A minibinder against a bacterial YcgL domain-containing protein

The binder covers an exposed strand of the bacterial YcgL domain-containing protein and the loop that follows it. This surface is rich in aspartate and glutamate, with a few nonpolar side chains among them. All structures and binding outcomes here are computed predictions, with no measured affinity behind them.

Target sequence: MRLDIYRRPESDGKYSYLAVPEAKNIPEEATNTDWQIEARAVEVEDDASELPDFDINNLSGQIAEKGYAMTSVLH

Starting binder sequence: SRKIERLLRIFRGGPTFVQMRERVRDWNMYITLRKDEDEGKVTINVYLMNKDTRMRLRAIVKASELERVVEEFVDIFKKYAESQ

Structure prediction before any mutation:
Amino acid sequence: MRLDIYRRPESDGKYSYLAVPEAKNIPEEATNTDWQIEARAVEVEDDASELPDFDINNLSGQIAEKGYAMTSVLH
Amino acid sequence: SRKIERLLRIFRGGPTFVQMRERVRDWNMYITLRKDEDEGKVTINVYLMNKDTRMRLRAIVKASELERVVEEFVDIFKKYAESQ
């Protein structure tokens, strides 16, 4: 599957990431923040459960549930 | 391997970032390649993960060394996973 990845700086100097299926808009519940494009047309396997480069877990589950995935690694 | 060759072919064909997964025993191995804008280099990450443990091998290399370094990192983690 192809994804667009956005990033947002966090207060601890780290980034959180948002993965959106290619050609879909950023979800309304996420549009009130300053997401910046990180990478477009990211190629991953359709059954990928992780995006470790972007600290995203349960990738396919999050996309199935809400249509996008976010950084879910807890401190 | 055939999966590594496919990953490299996809990566060279256009995308700035590619990921593949390979299952090794009860581990998932993730291979990611990213084109680095600064020096025409490639960032390689190879992860070996299960529900308790996450390990990573990382390098920034010239395109000419990409296949060799990916194969080395994959071999290291396959041997580790098989010895567990």
């Amino acid at each position: 599957m192809r994804l667009d990845i956005y990033r947002r700086p966090e207060s601890d100097g780290k980034y959180s990431y948002l993965a959106v299926p290619e050609a879909k808009n950023i979800p309304e519940e996420a549009t009130n923040t300053d997401w910046q494009i990180e990478a477009r047309a990211v190629e991953v396997e359709d059954d990928a459960s992780e995006l470790p480069d972007f600290d995203i877990n349960n990738l396919s589950g999050q996309i199935a549930e809400k249509g996008y995935a976010m950084t879910s690694v807890l401190h | 391997s055939r999966k590594i060759e496919r990953l490299l072919r996809i990566f060279r064909g256009g995308p700035t970032f590619v990921q593949m997964r390979e299952r090794v025993r009860d581990w998932n191995m993730y291979i990611t390649l990213r084109k680095d804008e600064d020096e025409g280099k490639v960032t390689i990450n190879v992860y070996l993960m299960n529900k308790d443990t996450r390990m990573r091998l990382r390098a920034i290399v010239k395109a000419s060394e990409l296949e060799r370094v990916v194969e080395e990192f994959v071999d290291i983690f396959k041997k580790y996973a098989e010895s567990q």

The 84-residue binder pairs its first strand with the target's strand through backbone hydrogen bonds to target Glu43. Its other strands mostly face the target loop around Pro52 and Asp53. Each round makes substitutions in the working design, the best binder so far.

Round 1. Serine in place of Thr16 leaves predicted binding about the same. Both side chains only graze target Arg40 from a binder loop, so threonine's extra methyl group seems to contribute little. The starting sequence remains the working design.

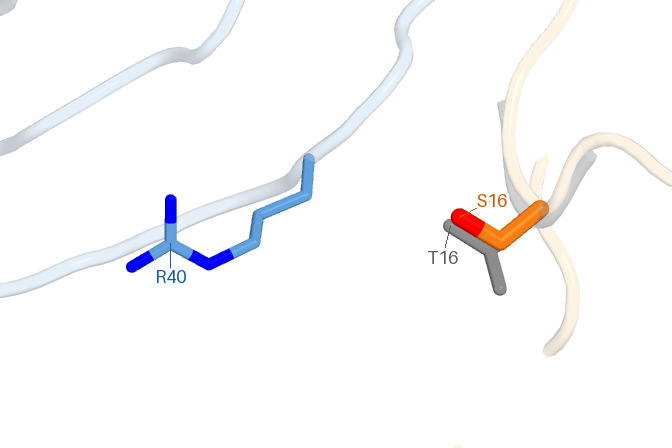
Serine (orange) in place of binder Thr16 (gray), with target Arg40 in blue. These views use one predicted model apiece and draw its polar contacts as dashes; a bond that most other predictions lack is treated as absent in the text.

Round 2. With valine in place of Met20 and phenylalanine in place of Trp27, the binder is predicted to bind about as tightly as before. On the first strand, Val20 rests against target Glu45, which methionine only brushed. Position 27, on the second strand, makes no lasting target contact either way. Binder Lys3 gains a salt bridge to target Glu45, while binder Arg54 stops packing against target Pro52. Neither substitution is kept.

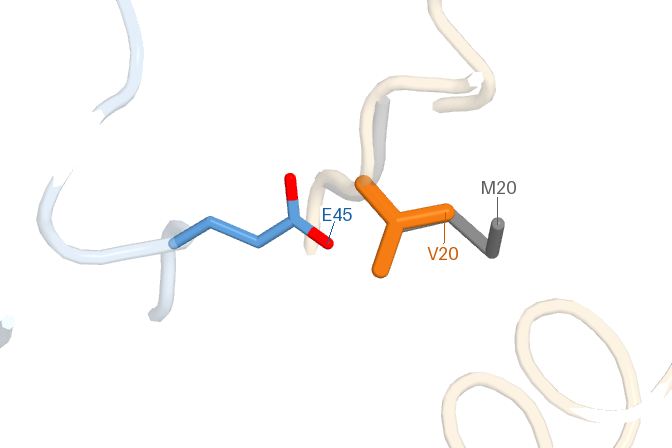
Valine in place of binder Met20, beside target Glu45.

Round 3. Proline in place of Phe17 makes no clear difference to predicted affinity. This first-strand position still meets target Val42 and Phe54, but loses its contact with Asp53 and its backbone hydrogen bond with Glu43. Binder Asn45 also lets go of target Asp53. New contacts may compensate: binder Ile10 touches target Glu43, and binder Tyr30 hydrogen-bonds to the backbone of target Glu50. Phe17 stays.

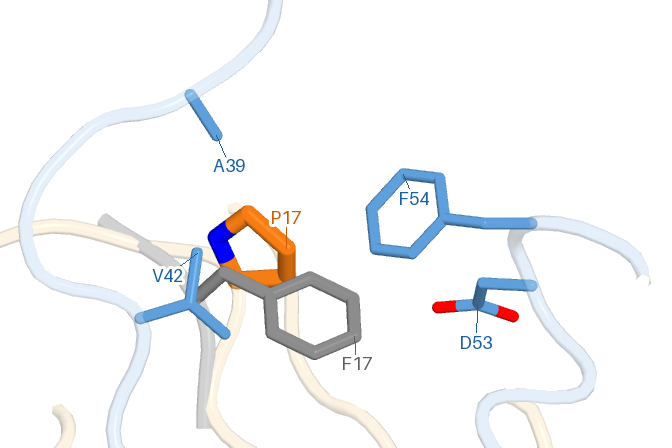
Proline in place of binder Phe17, with target Ala39, Val42, Asp53 and Phe54.

Round 4. Histidine in place of Arg54 is predicted to bind about equally well. From the fourth strand, arginine forms a salt bridge with target Asp55, lies against target Pro52 and hydrogen-bonds to that proline's backbone. The shorter histidine holds none of these contacts, which suggests that they add little net strength. The working design is unchanged.

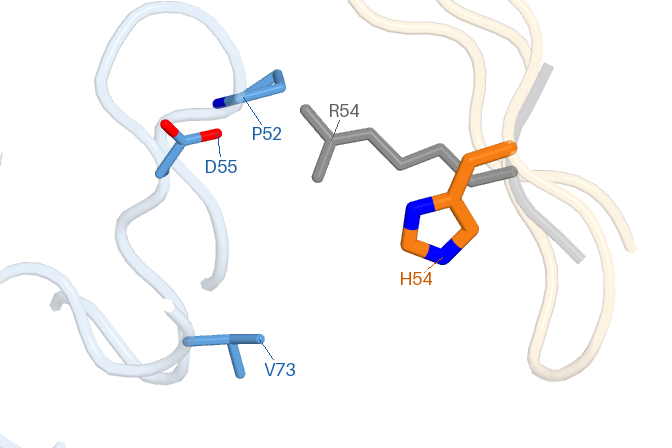
Histidine in place of binder Arg54, with target Pro52, Asp55 and Val73.

Round 5. Alanine in place of Met20, together with lysine in place of Arg21, leaves predicted binding level. Alanine, like methionine, only skims target Glu45. Its first-strand neighbour trades a salt bridge with target Asp47 for hydrogen bonds to Glu45 and the Asp47 backbone, and binder Ile10 gains contact with target Glu43. These exchanges may balance out, and the pair is not carried forward.

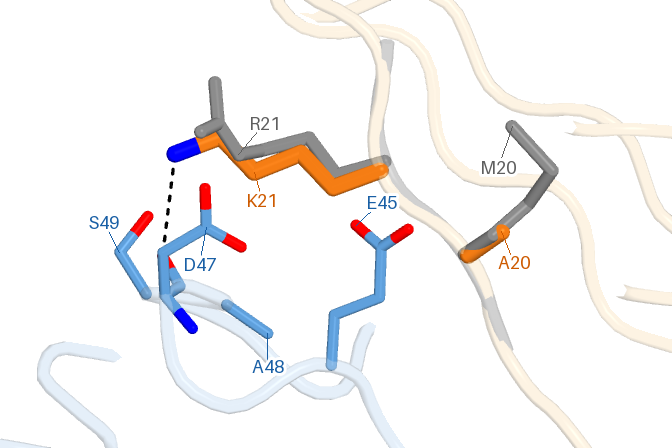
Alanine and lysine in place of binder Met20 and Arg21, with target Glu45, Asp47, Ala48 and Ser49.

Round 6. With isoleucine in place of Thr32 and alanine in place of Leu66, the binder is predicted to bind more tightly. Position 32, on the second strand, gives up a hydrogen bond to target Asp53 but still sits against it. Position 66, in the second helix, has no stable target contact before or after. Isoleucine suits strands and offers more nonpolar surface, though this round alone cannot divide the credit. Both substitutions enter the working design.

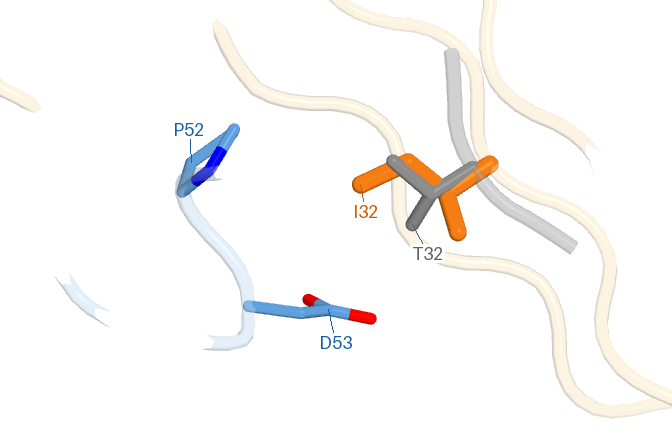
Isoleucine in place of binder Thr32, with target Pro52 and Asp53.

Round 7. Asparagine in place of Tyr47 gives a design expected to bind more weakly. The third-strand tyrosine covers target Pro52 and Asp53 and hydrogen-bonds to the latter, whereas asparagine hardly reaches either. Binder Arg54 loses its contacts too. Gains at binder Lys3, Gln19 and Met20 apparently cannot make up for the missing ring, and Tyr47 is retained.

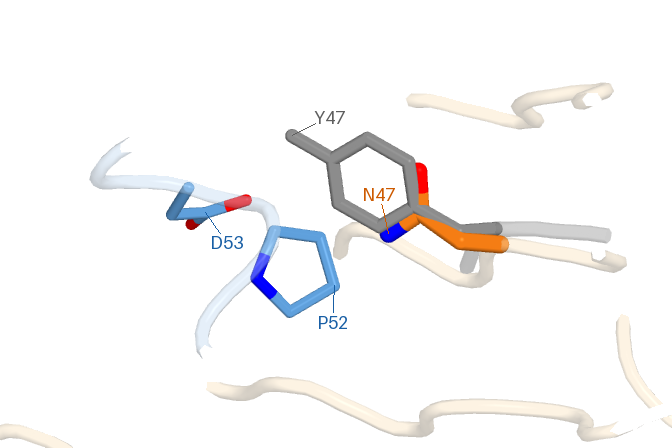
Asparagine in place of binder Tyr47, with target Pro52 and Asp53.

Round 8. Histidine in place of Arg34 weakens predicted binding. Arginine extends from the second strand to target Glu38, making a salt bridge and a hydrogen bond to its backbone. Histidine, shorter and mostly uncharged, finds no steady partner, which probably explains the loss. Arg34 stays.

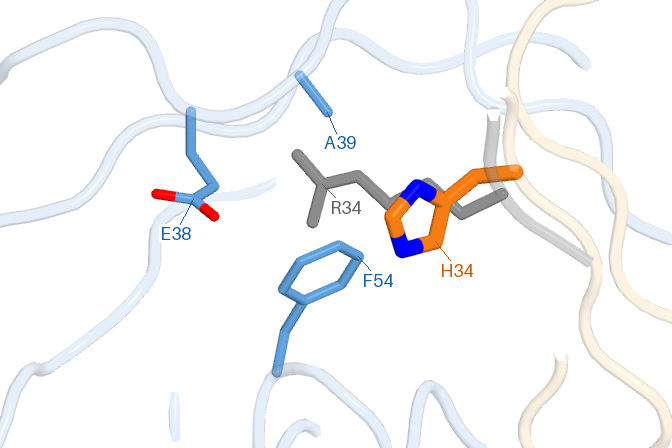
Histidine in place of binder Arg34, with target Glu38, Ala39 and Phe54.

Round 9. With threonine in place of Ile32, the binder is predicted to bind more weakly, even though the hydrogen bond to target Asp53 returns. Binder Ala66 is still present, so this reversal isolates position 32 and points to isoleucine as the useful substitution in round 6. The working design keeps Ile32.

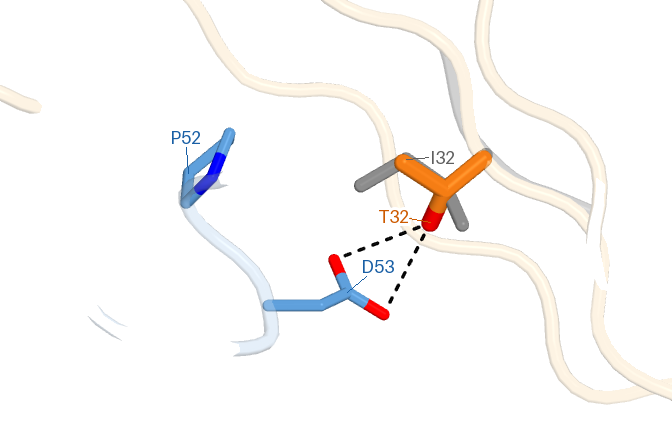
Threonine in place of binder Ile32, with target Pro52 and Asp53.

Round 10. Alanine in place of Val18 and glycine in place of Arg54 yield a binder predicted to bind far more weakly. Beforehand, first-strand Val18 leans on target Glu43, and Arg54 engages target Pro52 and Asp55. The variant cannot be placed reliably on the target, so its contacts are unknown. Both new residues favor strands less and might loosen the sheet, but neither can be blamed alone. Both are discarded.

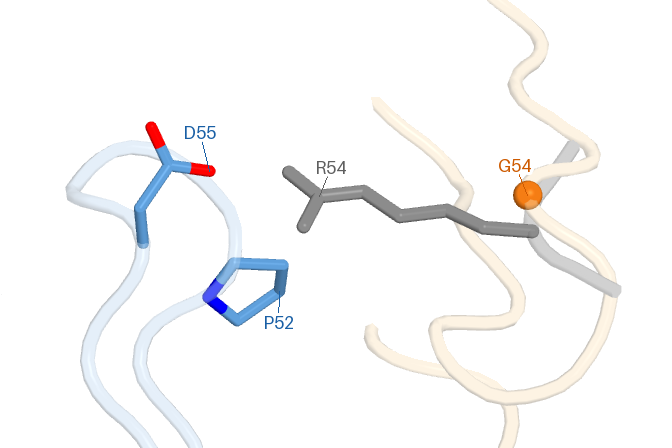
Glycine in place of binder Arg54, with the variant overlaid on the earlier design's pose near target Pro52 and Asp55.

Round 11. Valine in place of Met20 tightens predicted binding. As in round 2, valine settles against target Glu45, and binder Lys3, in the first helix, forms a salt bridge with the same glutamate. The branched side chain may steady the first strand. Its benefit could earlier have been masked by binder Phe27, or could depend on the round 6 substitutions. Val20 joins the working design.

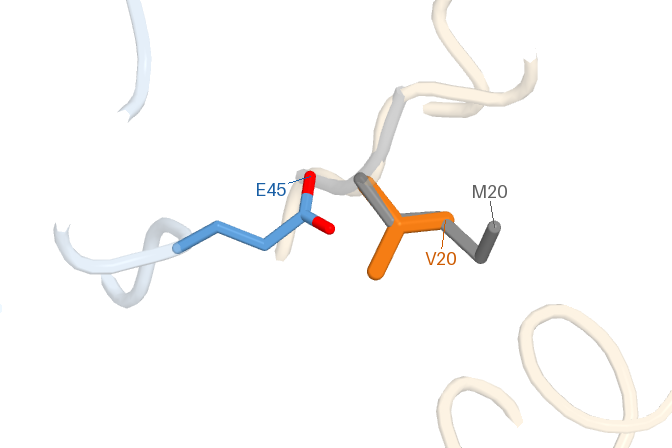
Valine in place of binder Met20, next to target Glu45.

Round 12. Arginine in place of Asn45 leaves expected affinity essentially unchanged. At this third-strand position, a hydrogen bond to target Asp53 becomes a salt bridge with added packing. The cost of ordering a long side chain and stripping water from the charges may cancel the attraction. Asn45 remains.

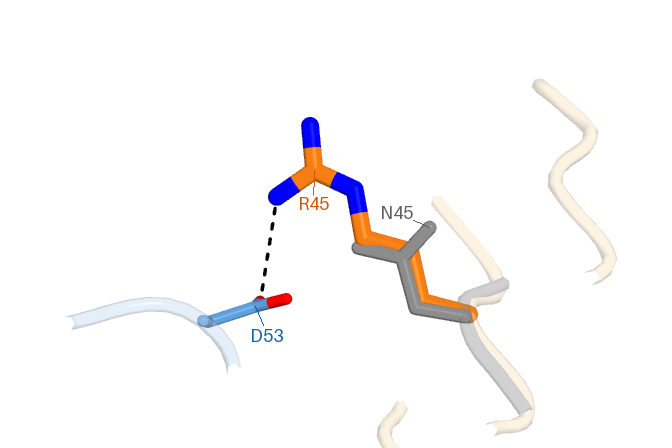
Arginine in place of binder Asn45, beside target Asp53.

Round 13. The design with asparagine in place of Val18 is predicted to bind more weakly. Asparagine still lies against target Glu43, but binder Val20 loses its packing with target Glu45. Asparagine is a poorer strand former than valine and may disturb this stretch of the first strand. Val18 is kept.

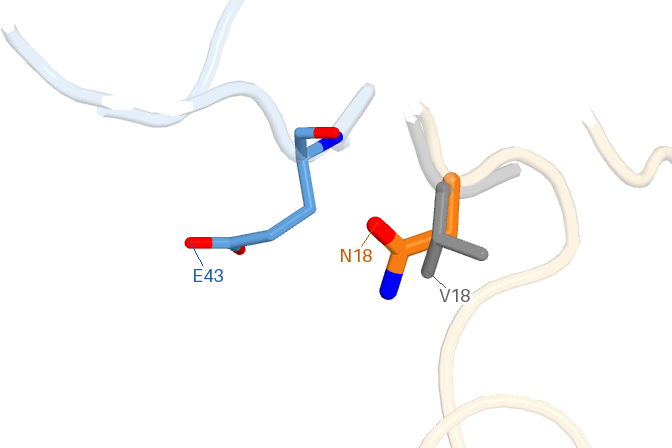
Asparagine in place of binder Val18, beside target Glu43.

Round 14. Threonine in place of Ile32, now with Val20 present, again weakens predicted binding. Both residues touch target Asp53, and only threonine hydrogen-bonds to it, so the contacts alone do not explain the preference. Isoleucine's bulk or its support of the sheet may matter more than that bond. Ile32 stays.

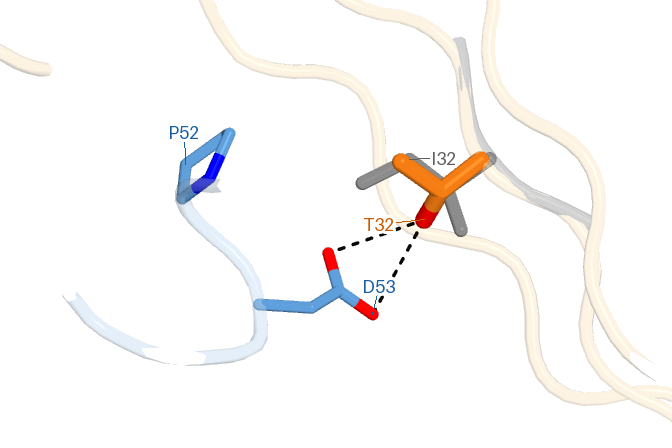
Threonine in place of binder Ile32, near target Pro52 and Asp53.

Round 15. With tyrosine in place of Gln19, the binder is predicted to bind far more weakly. This first-strand glutamine pairs backbone to backbone with target Glu43, rests on target Val44 and hydrogen-bonds to the backbone of target Glu50. No dependable bound arrangement emerges for the variant; plausibly the rigid ring does not fit where glutamine does. The substitution is dropped.

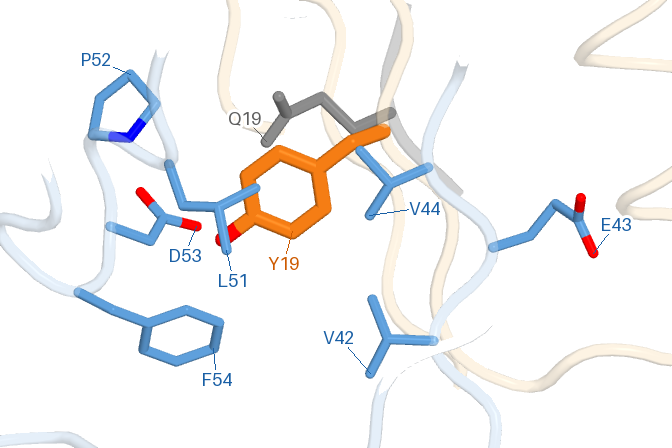
Tyrosine in place of binder Gln19, with target Val42 to Val44 and Leu51 to Phe54.

Round 16. Isoleucine in place of Phe17 produces a binder predicted to bind more tightly. It keeps the contacts with target Val42 and Phe54 and the backbone hydrogen bond with Glu43, while exchanging contact with Asp53 for Ala39. Binder Thr16 gains a backbone hydrogen bond with target Ala41, suggesting that the smaller, branched side chain lets the strand pairing extend. Ile17 is carried forward.

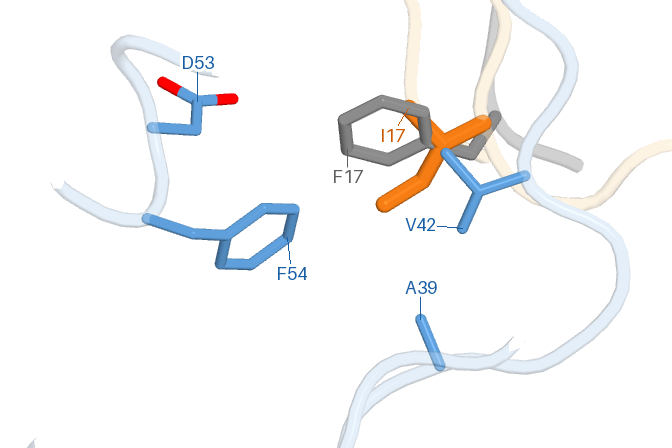
Isoleucine in place of binder Phe17, with target Ala39, Val42, Asp53 and Phe54.

The best design overall comes from round 16 and carries Ile17, Val20, Ile32 and Ala66. It is predicted to bind far more tightly than the starting binder, and its interface is modelled with confidence.

Final binder sequence: SRKIERLLRIFRGGPTIVQVRERVRDWNMYIILRKDEDEGKVTINVYLMNKDTRMRLRAIVKASEAERVVEEFVDIFKKYAESQ

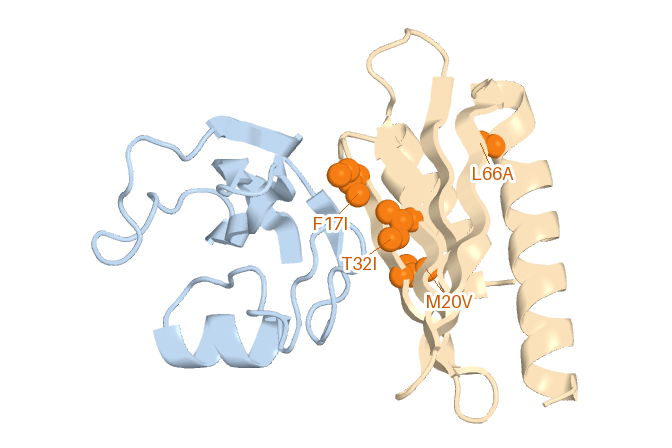
The final complex, with the target pale blue, the binder pale orange and the side chains that differ from the start as orange spheres.

Against this target, the predictions favor a first strand that pairs with the target backbone at Glu43, with the pairing extending to target Ala41. Branched, nonpolar residues suit this strand: binder Ile17 against target Ala39, Val42 and Phe54, binder Val18 against target Glu43, and binder Val20 against target Glu45. Between them, binder Gln19 supplies a flexible polar link to the target loop.

Across the rest of the binder's sheet, they favor isoleucine at 32 against target Asp53, tyrosine at 47 over target Pro52 and Asp53, and arginine at 34 reaching target Glu38. The binder tolerates serine at 16, arginine at 45 and histidine at 54, so not every salt bridge to this acidic surface improves predicted affinity. The predictions argue against a bulky ring at binder position 19, small polar residues at 18, 32 or 47, histidine at 34, and trimming positions 18 and 54 together.